Designing a nanobody against a Pseudomonas HEAT repeat protein

The target is a HEAT repeat-containing protein from Pseudomonas, possibly a single domain of it.

Target sequence: MMNYQAPQPYNKRALEKAFASRDVKSICEALVSVALNDPDWRWAQSKCLEFLRNESPDVRGLAATCLGHIARIHRQLDKEKVLIALREHLDDNIISGQIADALDDIDMFLR

The site spans several helices and a loop near the target's N-terminus, with charged, polar and nonpolar side chains.

Starting nanobody: QVQLQESGGGLVQPGGSLRLSCAASGFTIRNFIMSWVRQAPGEGREWVSDIIVLINITFYADSVKGRFTIARDNVKNTLYLLMDSLKSDDTAVYYCARARSVAPSDESAYRHWGQGTQVTVSS

A model of the two together, with the target as the first chain:
Amino acid sequence: MMNYQAPQPYNKRALEKAFASRDVKSICEALVSVALNDPDWRWAQSKCLEFLRNESPDVRGLAATCLGHIARIHRQLDKEKVLIALREHLDDNIISGQIADALDDIDMFLR
Amino acid sequence: QVQLQESGGGLVQPGGSLRLSCAASGFTIRNFIMSWVRQAPGEGREWVSDIIVLINITFYADSVKGRFTIARDNVKNTLYLLMDSLKSDDTAVYYCARARSVAPSDESAYRHWGQGTQVTVSS
């Protein structure tokens, strides 16, 4: 058996409620869940891109990390759109490490 | 410059407990996924546990679930592995690492590694 945590069943309705909330922890948990577990990479990408612009640096940073997860897991995303969005945050000193990791993942797993 | 330094290993009897520490410098663990990985003599590296530090979401290999707990102290910038009910199969060098993803399938997903700390469970 693989040594990583198995995908959890997800409830899309519950995820949408979390994304509509103003609770940083709930939003972050939903982002991780959708990036790791959702077979619909387009929906996962759209949520990560949306929250990359969030007022909370915690949310923004995790959204960047999750875009890297999508690249690793699905080997698919809208590369040009995502690269543009991530590079808009290069001057965001708080999340610069997470931006760098996401850019590296995209470079490594996509063409 | 990023550095990870593990400590807290040692010799323990089966059923015993240990607490491993990993002091991080050059980056803030809060913003990253941190991992414990172990390597028994003559074997490949085996993922043990991850934590998404920001939101305290934890993941464990089946072999350690219920016995090991990953934790952190953001003020001390330190990662922990609390090991209970230790078995001879837990004998290994334990490494902390900064990961790009939870439960990565290979070593390329780890950005930085510590030097390791030896845990020996007498058999």
């Amino acid at each position: 058996m693989m040594n990583y945590q198995a995908p959890q069943p997800y409830n899309k309705r519950a995820l949408e409620k979390a994304f509509a909330s103003r609770d940083v922890k709930s939003i972050c948990e939903a982002l991780v869940s959708v990036a790791l577990n959702d077979p619909d990479w387009r929906w996962a990408q759209s949520k990560c891109l949306e929250f990359l612009r969030n007022e909370s640096p915690d949310v923004r940073g995790l959204a960047a990390t999750c875009l890297g997860h999508i690249a690793r897991i699905h080997r698919q995303l809208d590369k040009e759109k995502v690269l543009i969005a991530l590079r808009e945050h290069l001057d965001d000193n708080i999340i610069s490490g997470q931006i760098a990791d996401a850019l590296d993942d995209i470079d490594m797993f996509l063409r | 410059q990023v550095q990870l330094q593990e400590s807290g290993g040692g010799l323990v009897q089966p059923g015993g407990s240990l607490r491993l520490s990993c002091a991080a410098s050059g980056f803030t663990i809060r913003n990253f996924i941190m991992s414990w990985v172990r390597q028994a003599p003559g074997e490949g590296r085996e993922w043990v546990s991850d934590i998404i530090v920001l939101i305290n979401i934890t993941f464990y290999a089946d072999s350690v679930k219920g016995r090991f707990t990953i934790a952190r102290d953001n003020v001390k910038n330190t990662l922990y592995l609390l090991m209970d009910s230790l078995k001879s199969d837990d004998t290994a060098v334990y490494y902390c690492a900064r990961a790009r993803s939870v439960a990565p399938s290979d070593e390329s997903a780890y950005r930085h590694w510590g030097q390791g700390t030896q845990v020996t469970v007498s058999s």

Residues are numbered sequentially along each chain, without an antibody numbering scheme. All structures and changes in binding described here come from computation, not experiment. Each step makes replacements in the working design, the best binder so far.

Step 1. What follows from L54S and A103N, where CDR2's Leu54 rests on target Asp58 and CDR3's Ala103 on target Tyr4? Prediction: The rank is about the same, and neither is kept. Both new residues only graze the target, and contacts gained elsewhere may offset the lost packing.

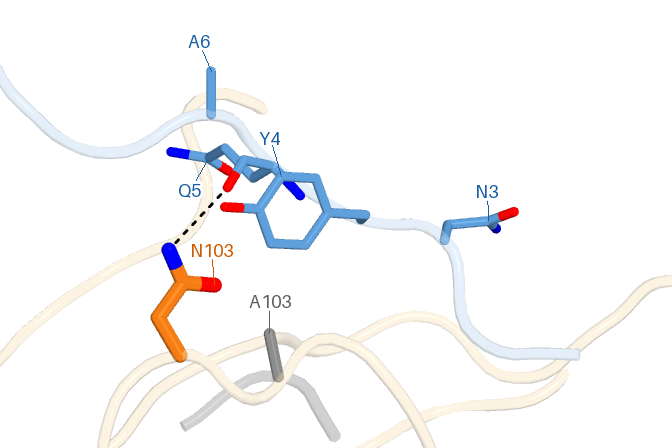
A103N, with the old side chain gray, the new one orange, and target Asn3, Tyr4, Gln5 and Ala6 blue. The close-ups each come from a single predicted structure, whose polar contacts are dashed; a bond that most other predictions lack is treated as absent in the text.

Step 2. CDR1's Asn31 makes a backbone hydrogen bond with target Gln98, and CDR2's Ile52 lies against target Val32. How do N31S and I52T fare? Prediction: The pair ranks lower and is dropped. Ser31 merely brushes Gln98, Thr52 has no stable partner, and binder Arg98 loses its salt bridge. The smaller side chains may fall short of the surface.

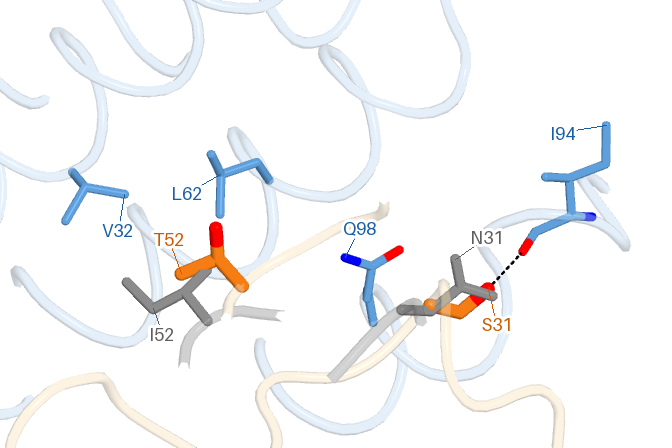
N31S and I52T with target Val32, Leu62, Ile94 and Gln98.

Step 3. CDR2's Ile55 touches target Cys28 and Glu29, while CDR3's Arg100 forms salt bridges with target Asp104 and Asp105. What do I55H and R100I do? Prediction: The modelled interface deteriorates sharply, so the working design stands. No reliable pose emerges. Lost charge pairing is a plausible cause, but the two effects cannot be separated.

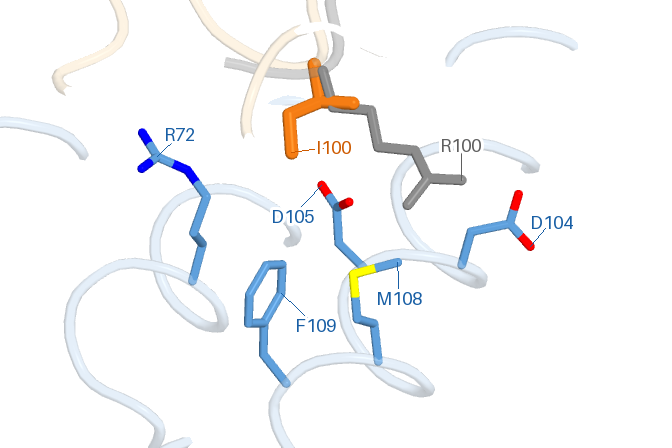
R100I with target Arg72, Asp104, Asp105 and Met108.

Step 4. What about I57H and R98N, given that CDR2's Ile57 meets target Glu29 and CDR3's Arg98 pairs with target Asp101? Prediction: The rank hardly moves, and both are set aside. His57 skims Glu29 and Asn98 holds no lasting contact, suggesting that this salt bridge is dispensable or that new contacts with target Gln5 and Lys25 compensate.

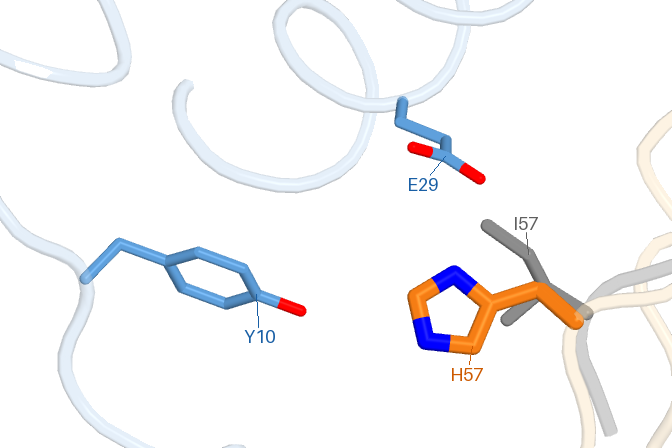
I57H with target Tyr10 and Glu29.

Step 5. CDR2's Thr58 just reaches target Gln5. Does T58S matter? Prediction: Predicted affinity is essentially unchanged, and threonine stays. Ser58 makes no consistent contact, so the missing methyl group probably contributes little.

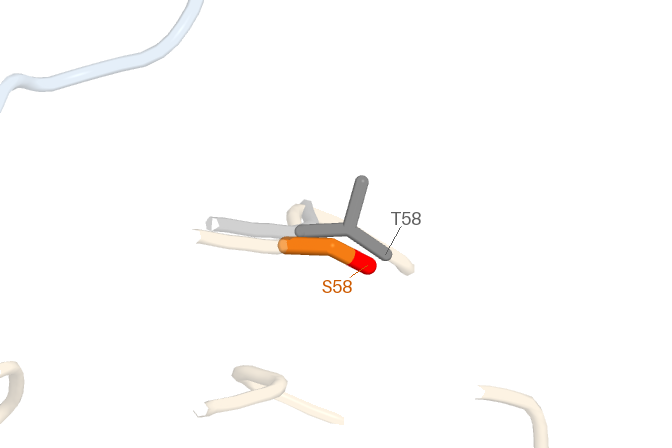
T58S, with no target residue near enough to draw.

Step 6. Besides its salt bridges, binder Arg100 has a backbone hydrogen bond with target His69. What does R100F do alone? Prediction: It is expected to hurt and is discarded. The binder cannot be placed with confidence, perhaps because a neutral ring cannot complement the target's aspartates.

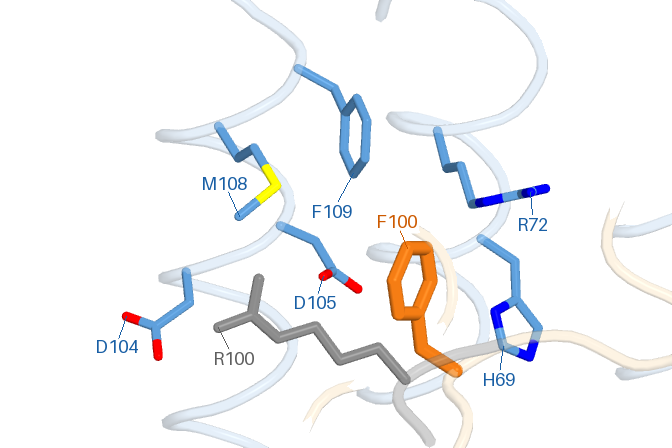
R100F with target His69, Arg72, Asp104 and Asp105.

Step 7. CDR3's Glu107 has no regular partner on the target. What comes of E107L? Prediction: Predicted affinity increases greatly, and Leu107 enters the working design. It has no regular partner either, but binder Phe59 now meets target Leu36, binder Ser108 meets target Met108, and binder Val102 gains a backbone hydrogen bond with target His69. Binder Arg111 loses its bridge to target Asp101. The benefit seems indirect, perhaps from reshaping the loop or removing a negative charge near an acidic surface.

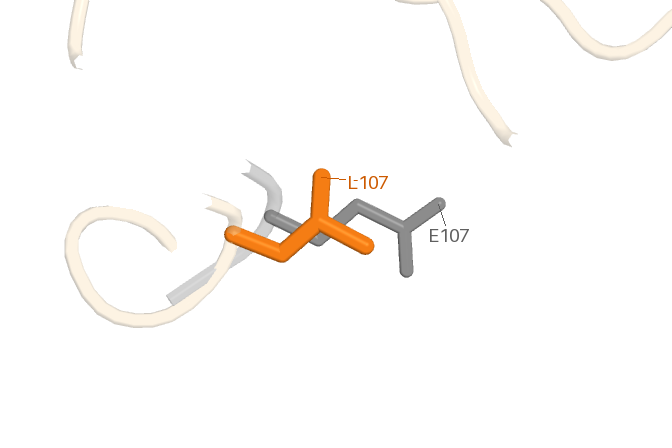
E107L, with no target residue within drawing range.

Step 8. Binder Arg100 now lies along target Asp101, Asp104 and Asp105, bridging to the last, with target Arg72's like charge nearby. How does R100Y compare? Prediction: It is inferior by the score, and arginine remains. Tyr100 still touches target Asp101 and Asp105, but the salt bridge and binder Val102's hydrogen bond disappear. Packing apparently cannot substitute for charge here.

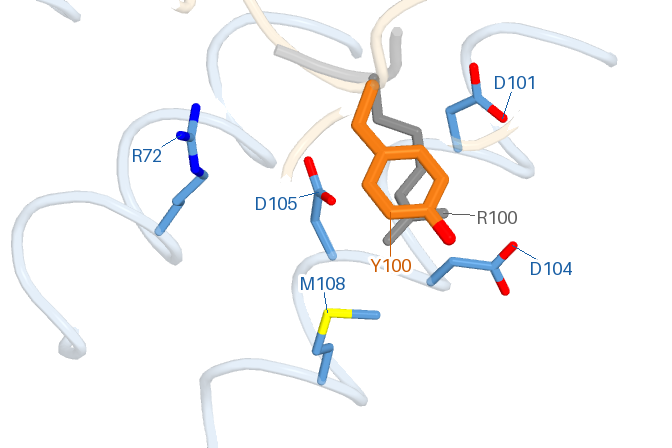
R100Y with target Arg72, Asp101, Asp104 and Asp105.

Step 9. CDR1's Arg30 forms a salt bridge with target Asp58. What happens with R30W? Prediction: The variant ranks far lower and is not kept. Trp30 makes only glancing contact with Asp58, and the lost ion pair is the likely cost.

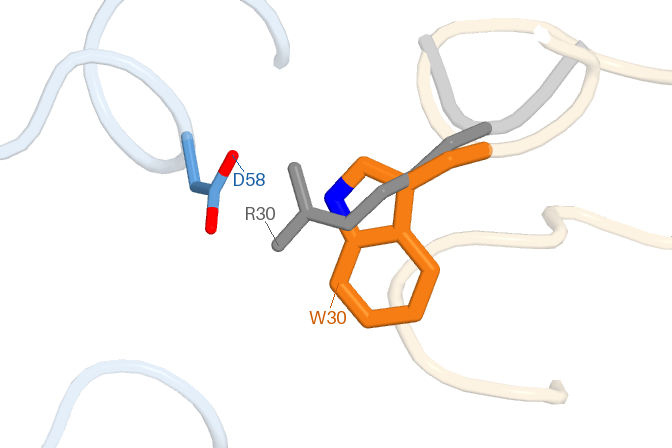
R30W with target Asp58.

Step 10. What if R30E reverses the charge facing target Asp58, while S108M alters the CDR3 serine touching target Met108? Prediction: Predicted affinity decreases steeply, and neither is retained. There is no dependable pose to inspect. Repulsion between binder Glu30 and Asp58 is plausible, though the new methionine may also contribute.

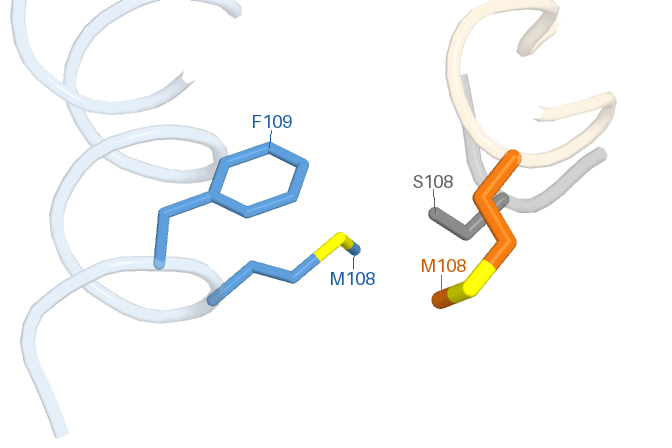
S108M with target Met108 and Phe109.

Step 11. CDR1's Phe32 covers target Gly97, and CDR3's Ser101 touches target His69 and hydrogen-bonds to target Arg72. Where do F32Y and S101K lead? Prediction: Together they are expected to hurt badly and are dropped. The binding geometry is uncertain. Lysine might repel Arg72, or tyrosine's hydroxyl might crowd Gly97.

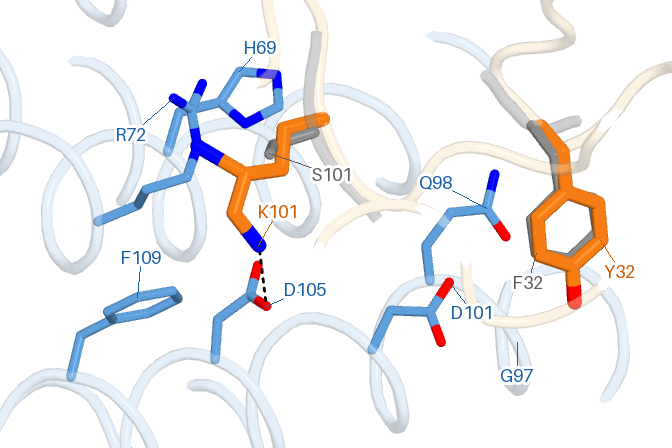
S101K and F32Y with target His69, Arg72, Gly97 and Gln98.

Step 12. How does R30F fare in place of the arginine paired with target Asp58? Prediction: It is far inferior by the score, so Arg30 stays. Like tryptophan, phenylalanine scarcely reaches Asp58, again pointing to a need for positive charge.

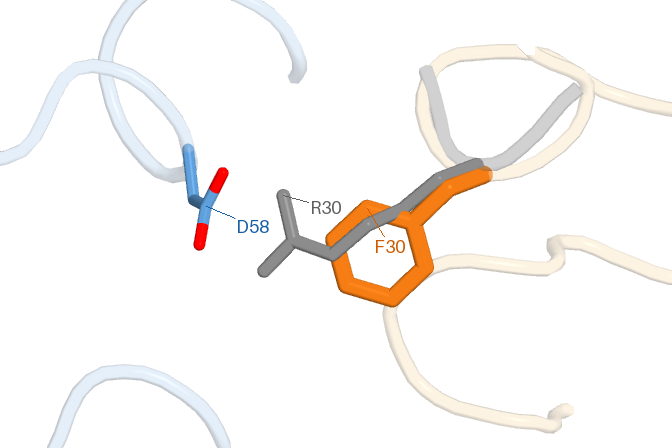
R30F with target Asp58.

Step 13. Binder Arg98 still bridges to target Asp101. What is the effect of R98Y? Prediction: The design ranks much lower and is discarded, with no trustworthy pose. Since asparagine is tolerated here in step 4, alongside I57H, the ring's bulk may matter more than the lost charge.

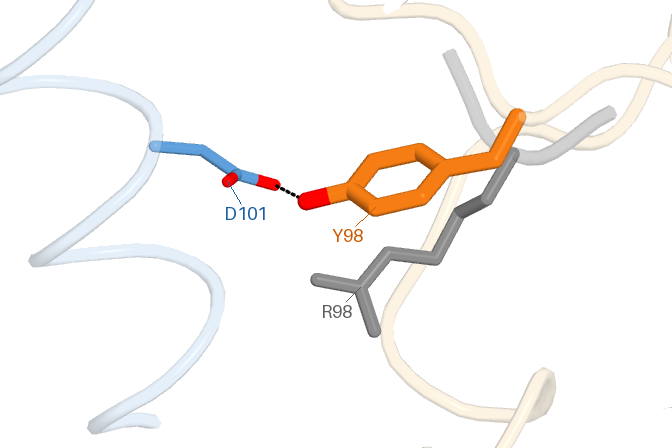
R98Y with target Asp101.

Step 14. In CDR1, Asn31 has its backbone bond with target Gln98, and Ile33 lightly touches target Thr65 and His69. What do N31T and I33N bring? Prediction: The modelled interface deteriorates greatly, and both are rejected. Thr31 keeps the bond and Asn33 brushes His69, but binder Val102 loses its bond to His69. These modest shifts do not fully explain the drop.

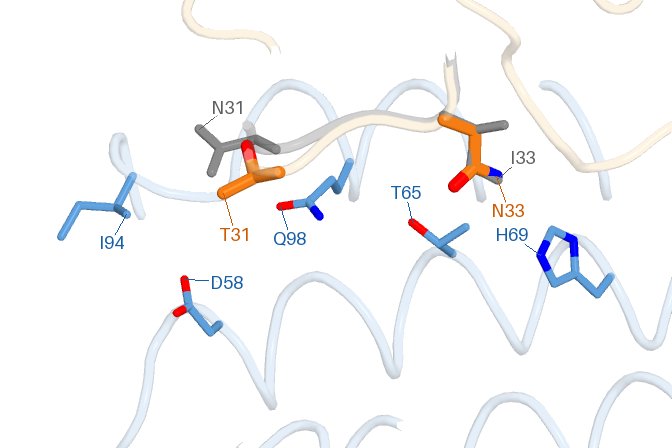
N31T and I33N with target Thr65, His69 and Gln98.

Step 15. Binder Ile57 leans on target Glu29. What does I57T change? Prediction: The designs rank about level, and isoleucine stays. Thr57 loses steady contact, so, as in step 4, this packing appears to count for little.

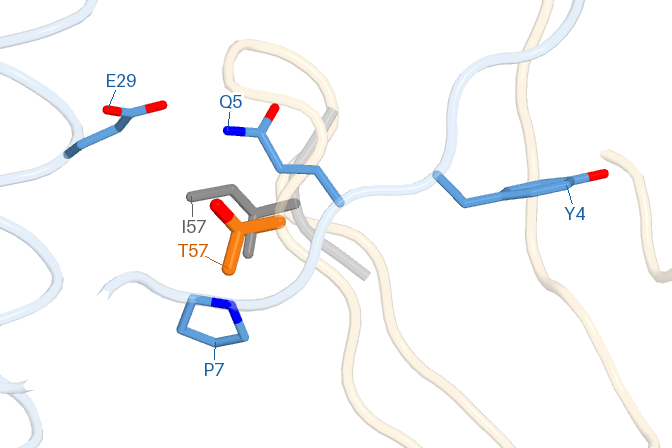
I57T with target Tyr4, Gln5, Pro7 and Glu29.

Step 16. Binder Ile55 sits against target Cys28, Glu29 and Val32. How does I55E perform? Prediction: A large decrease in predicted affinity leaves the working design in place. No pose is convincing, but a carboxylate would probably suit neither the nonpolar patch nor neighbouring Glu29.

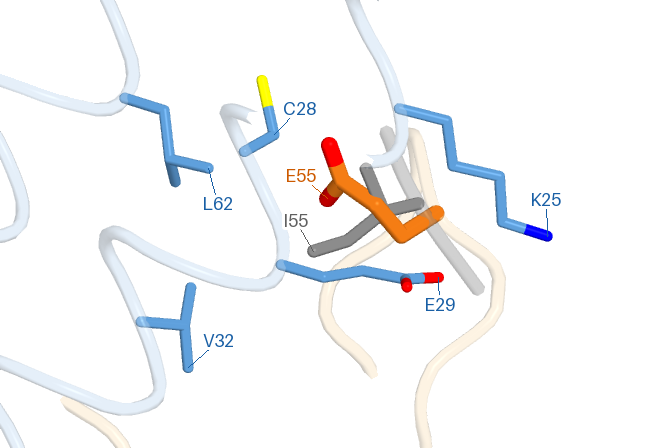
I55E laid onto the earlier design's pose, with target Lys25, Cys28, Glu29 and Val32.

Step 17. CDR3's Val102 touches target Leu36 and has a backbone bond with target His69. What results from V102F? Prediction: The modelled interface improves, and Phe102 is carried forward. It contacts target Tyr4, Val32, Leu36, Cys66 and His69, probably filling a largely nonpolar hollow more fully than valine. Binder Asp50 and Ser101 gain hydrogen bonds to target Tyr4 and Asp105 respectively, although some packing against target Arg72 and Met108 is lost.

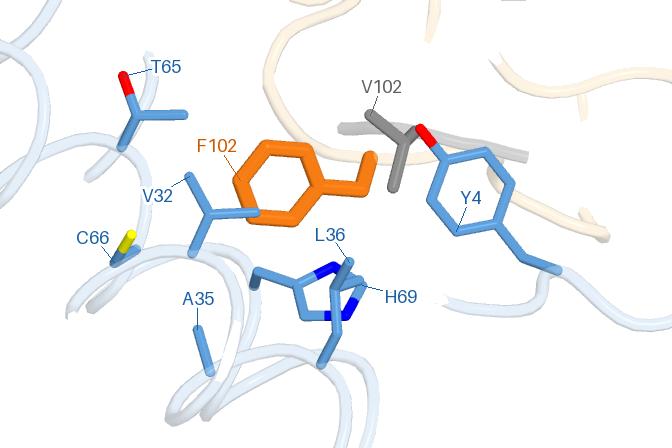
V102F with target Tyr4, Val32, Leu36, Cys66 and His69.

Step 18. In CDR3, Ser101 touches target His69 and hydrogen-bonds to target Arg72 and Asp105, while Ser105 has no settled contact. What about S101D with S105D? Prediction: The pair ranks higher, and both are kept. Binder Asp101 hydrogen-bonds to His69 and forms a salt bridge with Arg72, which may outweigh its closeness to the target's Asp105. Binder Asp105 only grazes target Met2 and Arg72. Neither replacement is tested alone, so the gain belongs to the pair.

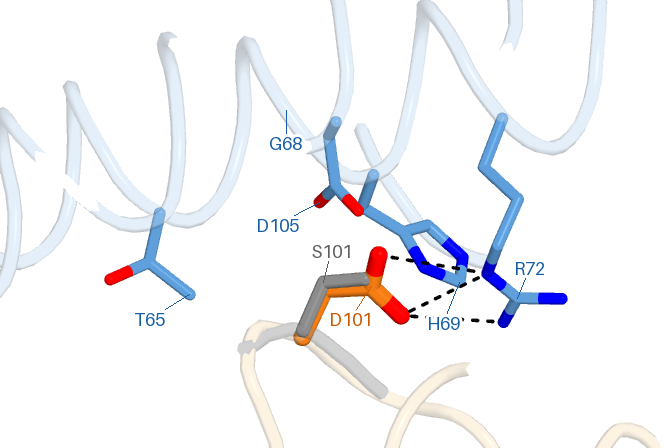
S101D with target His69, Arg72 and Asp105.

The best design overall carries S101D, V102F, S105D and E107L. It ranks far higher than the start, and its interface is predicted with confidence.

Final nanobody: QVQLQESGGGLVQPGGSLRLSCAASGFTIRNFIMSWVRQAPGEGREWVSDIIVLINITFYADSVKGRFTIARDNVKNTLYLLMDSLKSDDTAVYYCARARDFAPDDLSAYRHWGQGTQVTVSS

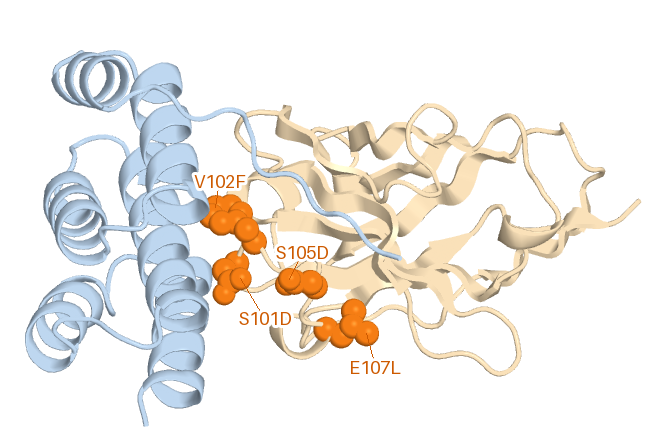
The whole final complex, with the target pale blue, the binder pale orange and side chains that differ from the start as orange spheres.

What does this target want from a binder? The predictions favor arginines at binder positions 30 and 100, facing target Asp58 and Asp105. They favor nonpolar Ile55 against target Cys28 and Glu29, and an aromatic ring at 102 among target Val32, Leu36, Cys66 and His69. Aspartates at binder 101 and 105, near target Arg72, are favored as a pair, and leucine is preferred to glutamate at 107 despite lacking steady contact.

Binder positions 54, 57, 58 and 103 appear tolerant of the replacements tried. The predictions argue against aromatic residues at 30, 98 and 100, and against glutamate at 55. They also suggest leaving binder Asn31, Phe32, Ile33 and Ile52 alone and avoiding glutamate at 30 or lysine at 101, though that evidence comes only from paired replacements.